# Editing a nanobody against an archaeal polyketide cyclase family protein

The target was an archaeal protein of the polyketide cyclase / dehydrase and lipid transport family.

Target sequence: MNRFRGITGRTVDVVRPVDAPAEVVWNLLVDTRRWPEWGPSITDVECADRRIESGTTGRVRLVGGIWIPFEVTYRDAYRWTWEVAGIPATGHRVEPYNGSCLAVFEVPVLAAGYAPVCRLALSRIADLAE

Starting nanobody, numbered sequentially along the chain: ELQLVESGGGLVQAGGSLTVSCAASGFTGTILVMGWSRQAPGKERELVAAIINFGITDYADTVKGRFTISRDNAKNTLYLQMNSLKPEDTAMYYCAAATLEGVGISKGEFHYWGQGTQVTVSG

This is the structural model for those sequences.
């Protein structure tokens, strides 16, 4: 139920097991200062909130030098979603198990070609967390 | 290796319209951003319009409301529809792309460029 909050439409999961506590991965996902370290298309972030909440707005600078506005549309304990330029974009969640976790990006079906970017992002997240 | 080939440039009267096209080929990886830049003689190259995954677009202030960027995924072709053209739009228009593999080399720049197509607005 709450997994579908903040996203309208169908998504496909891109999943990465991470050998680190869920909280370590979660902190990477919600700290806007860390986004350029793992987001392959993100080169910079302008956001007043360091840690995102529902309703957080800002801009991301992408490869090619363009700035695109974003709004965080939903945040729960270990999941958040956003809109980019008013368009529902990826979902992001962490699923704890034992001392490890699964990091998951929820990719809109209409943007399934973005899955390789998400796989690289998750690989970078795992490298940072482990 | 990604190849970008522009076409559709030409001479047009002020107030007129023109569409330029960019055919992308020779690539099996992931394109992150495609865009159009232009360069007039003696001027610096400037980004005119860009389109990213999810269909999100952005435009330079000087063309906003007059130009429309779009992409036809079936034809692997990028378009720039230019309306209400002005003499100051006269420039060489270049298609550009940033790719996922290129991010490791230069994160802030386009990695591939076409040869350009000339647009000349008279009047």
């Amino acid at each position: 139920m709450n997994r579908f909050r903040g996203i309208t439409g169908r998504t496909v999961d891109v999943v990465r097991p991470v050998d680190a506590p869920a909280e370590v991965v979660w902190n990477l996902l919600v700290d806007t200062r860390r986004w350029p370290e793992w987001g392959p298309s993100i080169t910079d972030v302008e956001c007043a909130d360091r840690r995102i909440e529902s309703g957080t707005t800002g801009r991301v600078r992408l490869v090619g030098g363009i700035w695109i506005p974003f709004e965080v549309t939903y945040r729960d304990a270990y999941r958040w979603t956003w809109e980019v330029a008013g368009i529902p974009a990826t979902g992001h969640r962490v699923e704890p198990y034992n001392g490890s976790c699964l990091a998951v990006f929820e990719v809109p079906v209409l943007a399934a070609g973005y899955a390789p970017v998400c796989r690289l992002a998750l690989s970078r997240i795992a490298d940072l967390a482990e | 290796e990604l190849q970008l080939v522009e076409s559709g440039g030409g001479l047009v009267q002020a107030g007129g319209s023109l569409t330029v096209s960019c055919a992308a080929s020779g690539f099996t990886g992931t394109i992150l951003v495609m865009g159009w830049s232009r360069q007039a003689p003696g001027k610096e190259r400037e980004l005119v319009a860009a389109i990213i995954n999810f269909g999100i677009t952005d435009y330079a202030d000087t063309v906003k409301g007059r130009f429309t960027i779009s992409r036809d995924n079936a034809k692997n072709t990028l378009y720039l529809q230019m309306n209400s053209l002005k003499p100051e739009d006269t420039a060489m228009y270049y298609c550009a792309a940033a790719t996922l593999e290129g991010v490791g080399i230069s994160k802030g720049e386009f990695h591939y460029w076409g040869q350009g197509t000339q647009v000349t607005v008279s009047g």

All structures and binding outcomes described here were computed, and none was measured.

## Candidate 1: I56W

The edit I56W, in the binder's CDR2, underperformed the starting design in silico. Isoleucine had rested against the target's I68, V84, A85 and I87. Tryptophan kept I68 and A85 and reached P69, but gave up V84 and I87, while binder V33 lost target V63. The broad ring probably fitted this hydrophobic patch less well than a compact, branched side chain. The starting design remained the incumbent, the best design so far.

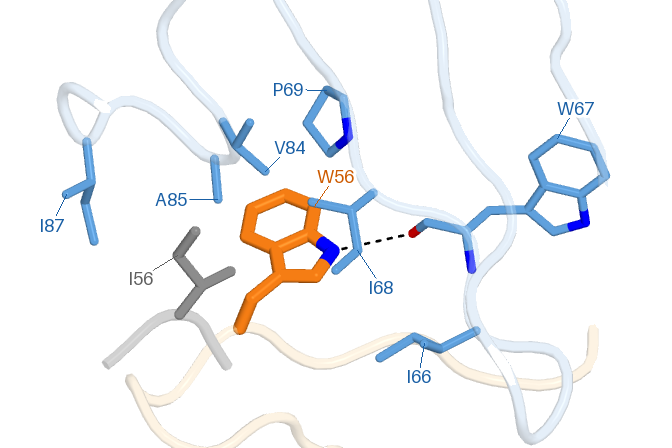
I56W beside target I68, P69, V84, A85 and I87, with the old side chain gray, the new one orange and target residues blue. In every panel, a dashed line is a polar contact in that particular model; a bond that most other predictions lack is treated as absent in the text.

## Candidate 2: L32W

In CDR1, L32W was predicted to destabilize the complex severely. Leucine had made nonpolar contact with target V63 and V117, whereas the tryptophan variant could not be placed reliably on the target. Since tryptophan is also hydrophobic, its size or shape was the likelier problem.

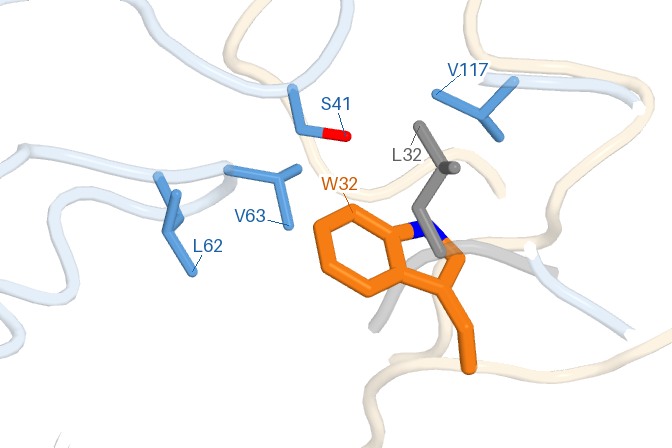
L32W with target S41, L62, V63 and V117.

## Candidate 3: F54K

With F54K in CDR2, the binder underperformed by a wide margin in silico. The phenyl ring had lain against target A89, P108, A111 and Y114, and no dependable binding arrangement emerged with lysine. That largely nonpolar surface presumably offered little to repay the cost of stripping water from a charged group.

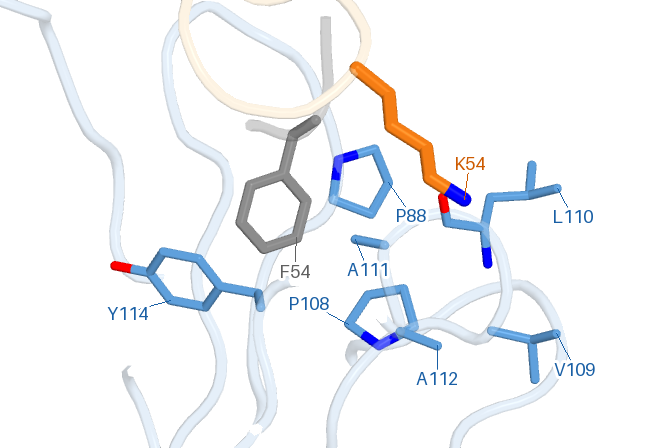
F54K laid onto the earlier design's pose, near target P108, L110, A111 and Y114.

## Candidate 4: F110N

A large predicted destabilization followed F110N in CDR3. Phenylalanine had covered target G64, and the asparagine variant's position on the target was uncertain. Glycine has no side chain, so a flat ring can lie close against its backbone. A small polar amide probably could not supply the same cover.

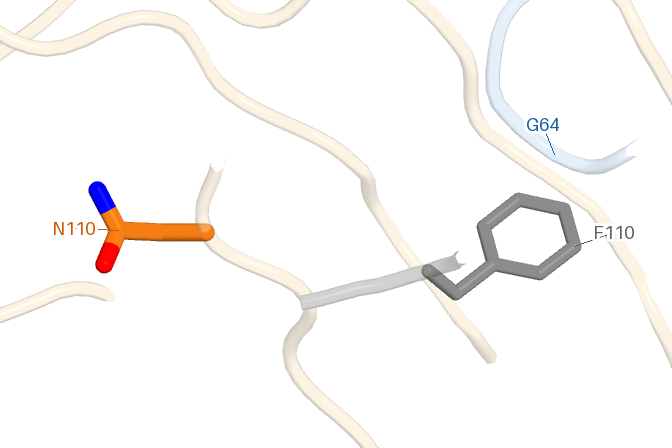
F110N laid onto the earlier design's pose, beside target G64.

## Candidate 5: G108P

The CDR3 edit G108P underperformed the incumbent in silico. Glycine had only grazed target T43, G64 and G65. Proline settled against T43, but binder F54 lost its contact with target A89. Proline restricts the backbone, which may have cost the loop more than the added contact returned.

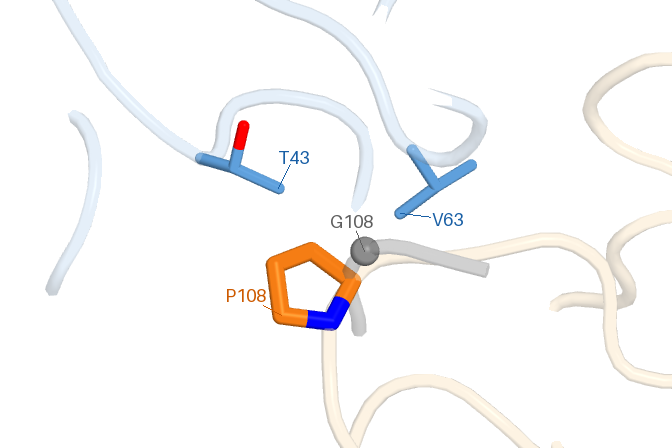
G108P with target T43 and V63.

## Candidate 6: L100K

L100K, also in CDR3, was predicted to destabilize the complex greatly. Leucine had nestled between the target's loop residue P40 and its helical residues P116, V117 and L120. With lysine, no convincing complex was modelled. All of these partners are nonpolar, so a charged tip was likely a poor match.

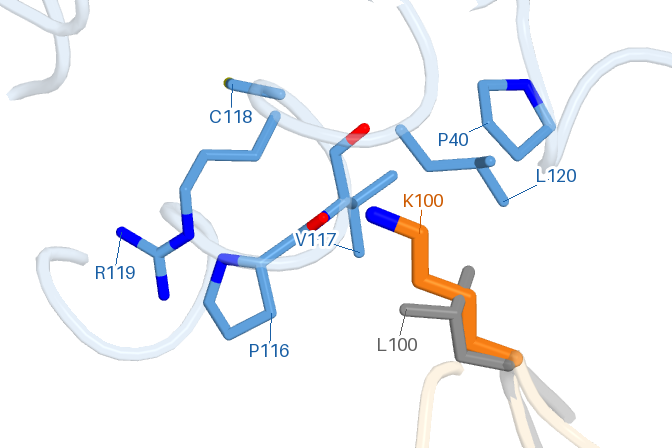
L100K laid onto the earlier design's pose, among target P40, P116, V117 and L120.

## Candidate 7: T30A

Trimming a CDR1 side chain with T30A gave a candidate that underperformed in silico. Threonine had brushed target G113, P116 and V117, while alanine made no consistent contact, and binder F54 again lost target A89. Even a light touch on the helix may have helped, although such faint contacts explain the result only weakly.

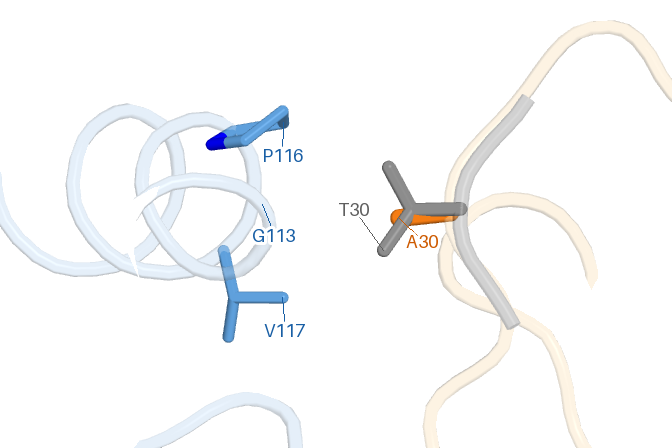
T30A beside target G113, P116 and V117.

## Candidate 8: G104N and G108Q

Together, the CDR3 edits G104N and G108Q were predicted to stabilize the complex. Binder G104 had lacked a lasting partner, but asparagine formed a hydrogen bond to target R124. Glutamine at 108 gave up the glycine's faint contacts and made no steady ones.

Nearby, binder V103 came against target V63, and binder E109 gained a salt bridge with target R61 and a backbone-to-backbone hydrogen bond with target G64. Binder F54, however, lost target A89 and Y114. Replacing flexible glycines may have favored a loop shape that presented these neighbors better, but neither edit could be credited alone. Both were carried forward in the new incumbent.

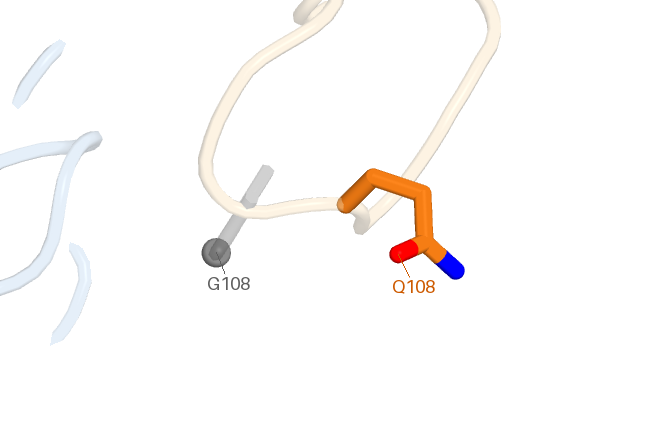
G108Q with the old binder laid onto the new pose and no target residue near enough to draw.

## Candidate 9: L32D

L32D heavily underperformed the new incumbent in silico. The CDR1 leucine had leaned on target V63, and with aspartate the binder found no well-defined placement. A short, charged side chain probably both removed hydrophobic contact and resisted burial. Taken with L32W, this suggested that the site was sensitive to polarity as well as shape.

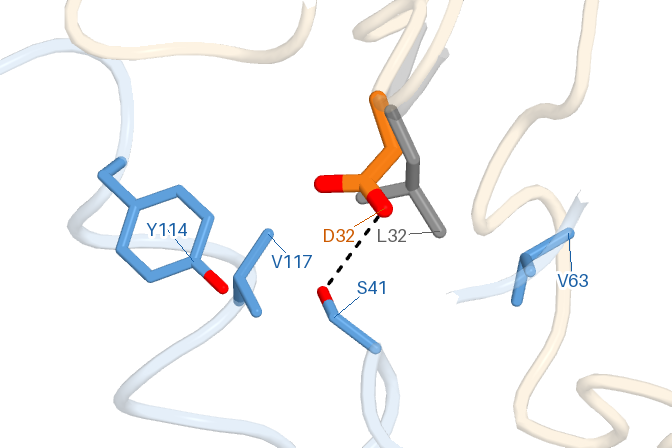
L32D with target S41, V63, Y114 and V117.

## Candidate 10: L100F

The complex was predicted to be strongly destabilized by L100F. Leucine had still occupied the patch formed by target P40, P116, V117 and L120, but phenylalanine left the binding geometry unresolved. As both lysine and a nonpolar ring fared badly, the patch appeared to favor leucine's branched aliphatic shape over hydrophobicity in general.

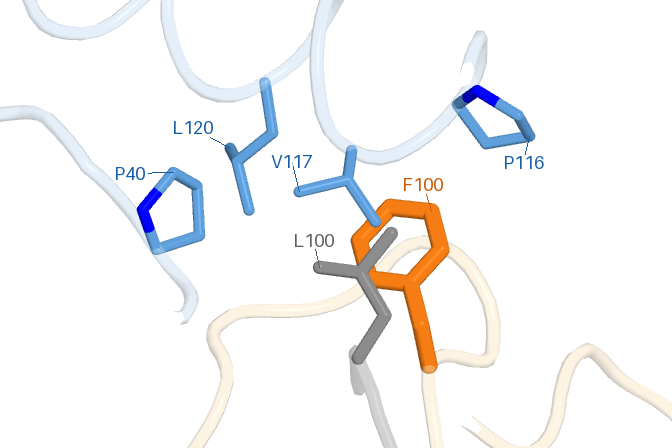
L100F among target P40, P116, V117 and L120.

## Candidate 11: L32F and N53Y

Pairing L32F in CDR1 with N53Y in CDR2 produced a candidate that underperformed badly in silico. Binder position 32 exchanged target V63 for S41, L62 and Y114, and the new tyrosine pressed on target Y114, which asparagine had only skimmed.

The binder also shifted. Its I56, A98 and L100 lost target V84, V63 and P116 respectively, although L100 picked up target S41. Local gains seemed to come at the expense of the wider fit, but this candidate could not separate the two edits.

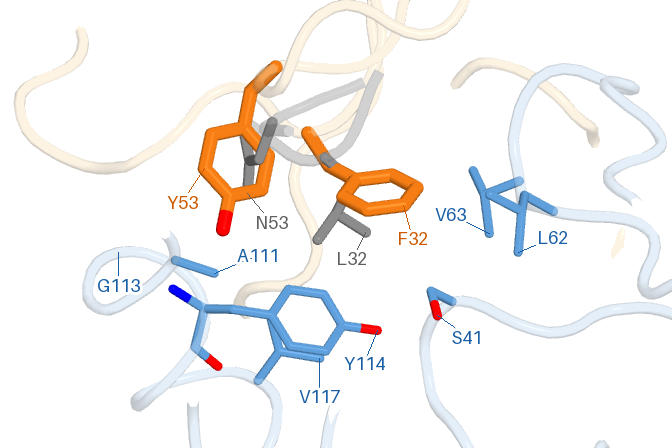
L32F and N53Y with target S41, L62, V63 and Y114.

## Candidate 12: L32F

On its own, L32F was predicted to destabilize the complex sharply. Where leucine had contacted only target V63, the ring also reached S41, L62 and Y114. The binder moved again: its A98 lost target V63, and its L100 traded target P116 and L120 for V63, while its F54 regained target Y114.

L32F was thus sufficient for a large predicted loss without N53Y. The extra bulk plausibly pushed CDR3 out of position, illustrating how one residue can gain contacts while the whole interface suffers.

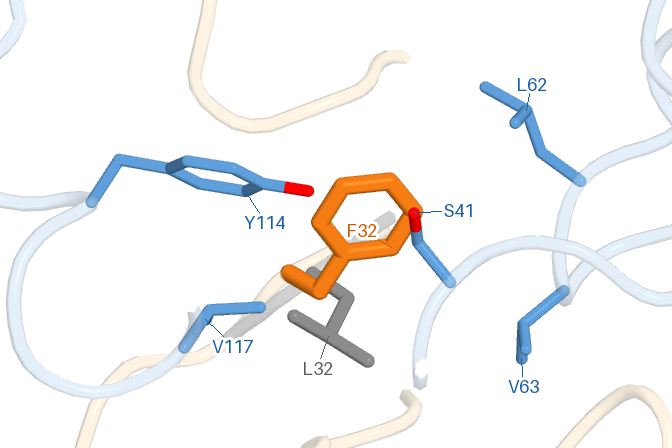
L32F beside target S41, L62, V63, Y114 and V117.

## Candidate 13: I56L and F110H

The candidate carrying I56L in CDR2 and F110H in CDR3 greatly underperformed in silico. In the incumbent, binder I56 had met target I68, V84, A85 and I87, and binder F110 had covered target G64. The variant gave no trustworthy arrangement to compare. Leucine branches at a different carbon, and histidine has a smaller, more polar ring, so either edit or both could have been responsible.

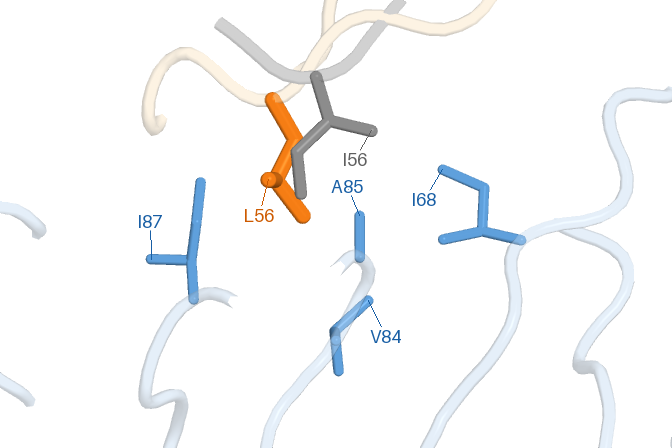
I56L with target I68, V84, A85 and I87.

## Candidate 14: N104Q

Lengthening a CDR3 side chain through N104Q outperformed the incumbent in silico. Asparagine's hydrogen bond to target R124 gave way to glutamine's contact with target L120, on the same helix. The extra methylene may have supplied packing worth more than a hydrogen bond for which water competes. This candidate became the incumbent, retaining Q108.

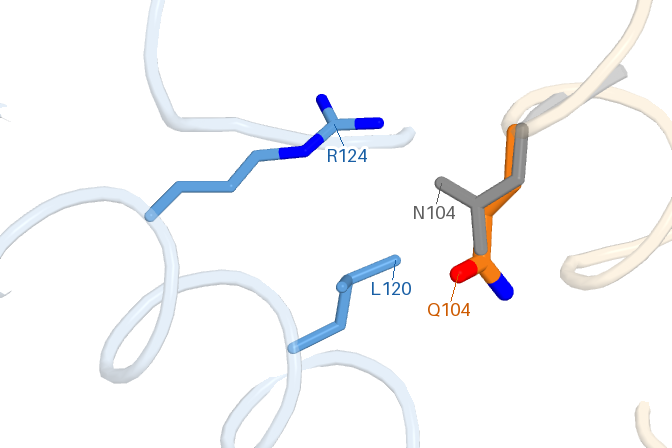
N104Q beside target L120 and R124.

## Candidate 15: V103A

V103A in CDR3 was predicted to destabilize the complex. Valine had sat against target P40 and V63, which alanine scarcely reached. Binder E109 also lost its salt bridge with target R61 and a hydrogen bond to the backbone of target G64, and binder D58 lost contact with target I66. Gains elsewhere, including binder N53 and F54 against target Y114, evidently did not compensate. Valine may have braced the loop for its neighbors, and it was retained.

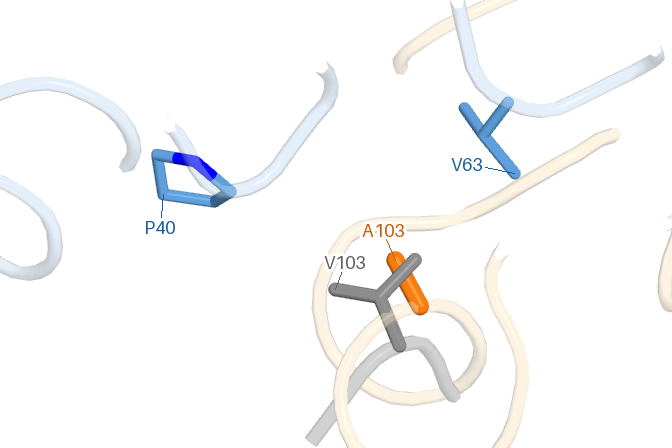
V103A with target P40 and V63.

## Candidate 16: F110Y

Adding a hydroxyl group with F110Y was predicted to stabilize the complex. Tyrosine preserved the ring's contact with target G64 and added a hydrogen bond to that residue's backbone. Elsewhere, binder I52 gained target I68 and binder V103 lost target P40. Unlike asparagine or histidine, tyrosine offers a polar group while keeping the six-membered ring, which probably explained its advantage. The edit joined the incumbent.

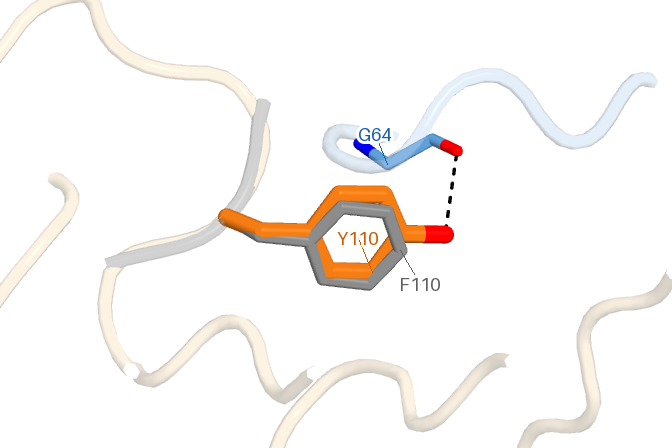
F110Y beside target G64.

## Candidate 17: T30I and V103A

Combining T30I in CDR1 with V103A in CDR3 underperformed the incumbent by a large margin in silico. Isoleucine turned threonine's light touch on target P116 into firmer contact, and alanine still reached target V63, as valine had. However, binder V33 lost target V63, binder F54 lost target L110, and binder E109 lost a hydrogen bond to the backbone of target G64. V103A had already been unfavorable in an earlier incumbent, but T30I was never tried alone, so its share remained unknown. Neither edit was kept.

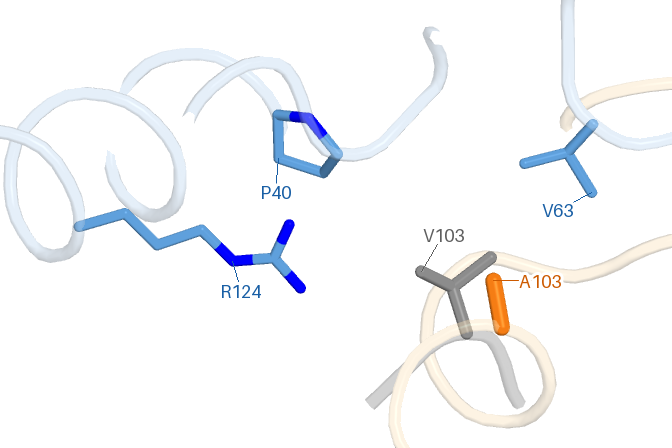
V103A with target P40, V63 and R124.

## The final design

Candidate 16 was the overall best and far outperformed the starting design in silico. It differed from the start by G104Q, G108Q and F110Y, all in CDR3, and its interface was modelled with confidence.

Final sequence: ELQLVESGGGLVQAGGSLTVSCAASGFTGTILVMGWSRQAPGKERELVAAIINFGITDYADTVKGRFTISRDNAKNTLYLQMNSLKPEDTAMYYCAAATLEGVQISKQEYHYWGQGTQVTVSG

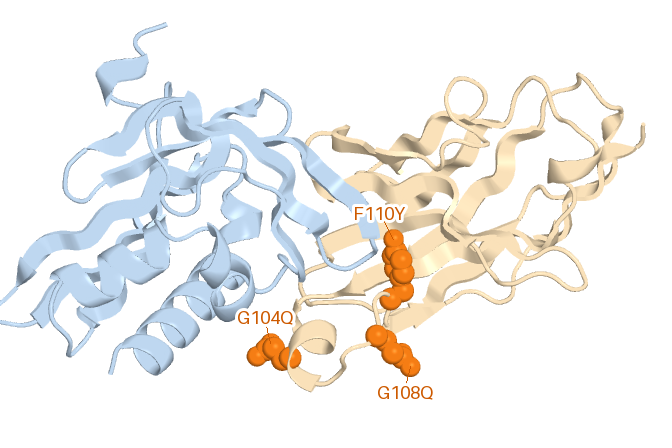
The whole final complex, with the target pale blue, the binder pale orange and side chains that differ from the start as orange spheres.

## What this target wants from a binder

The predictions favored closely fitted hydrophobic contact around the target's stretch from R61 to I68. Binder L32, V33, A98 and V103 gathered around target V63, while binder A50 and I52 met target I66. Binder I56 spanned target I68, A85 and I87, and binder L100 lay along target P116, V117 and L120. Among the residues tried, the preferred choices were leucine at binder positions 32 and 100, isoleucine at 56, valine at 103, and phenylalanine at 54, facing target L110 and A111.

Polar groups were favored where they complemented that packing. Binder Y110 both covered and hydrogen-bonded to target G64, binder E109 engaged target R61 and the nearby backbone, and binder Q104 was long enough to reach target L120.

The predictions argued against charge at binder positions 32, 54 and 100, aromatic bulk at 32, 56 and 100, proline at 108, alanine at 30 or 103, and loss of the ring at 110. Added contacts tended to help only when the established hydrophobic fit stayed largely in place.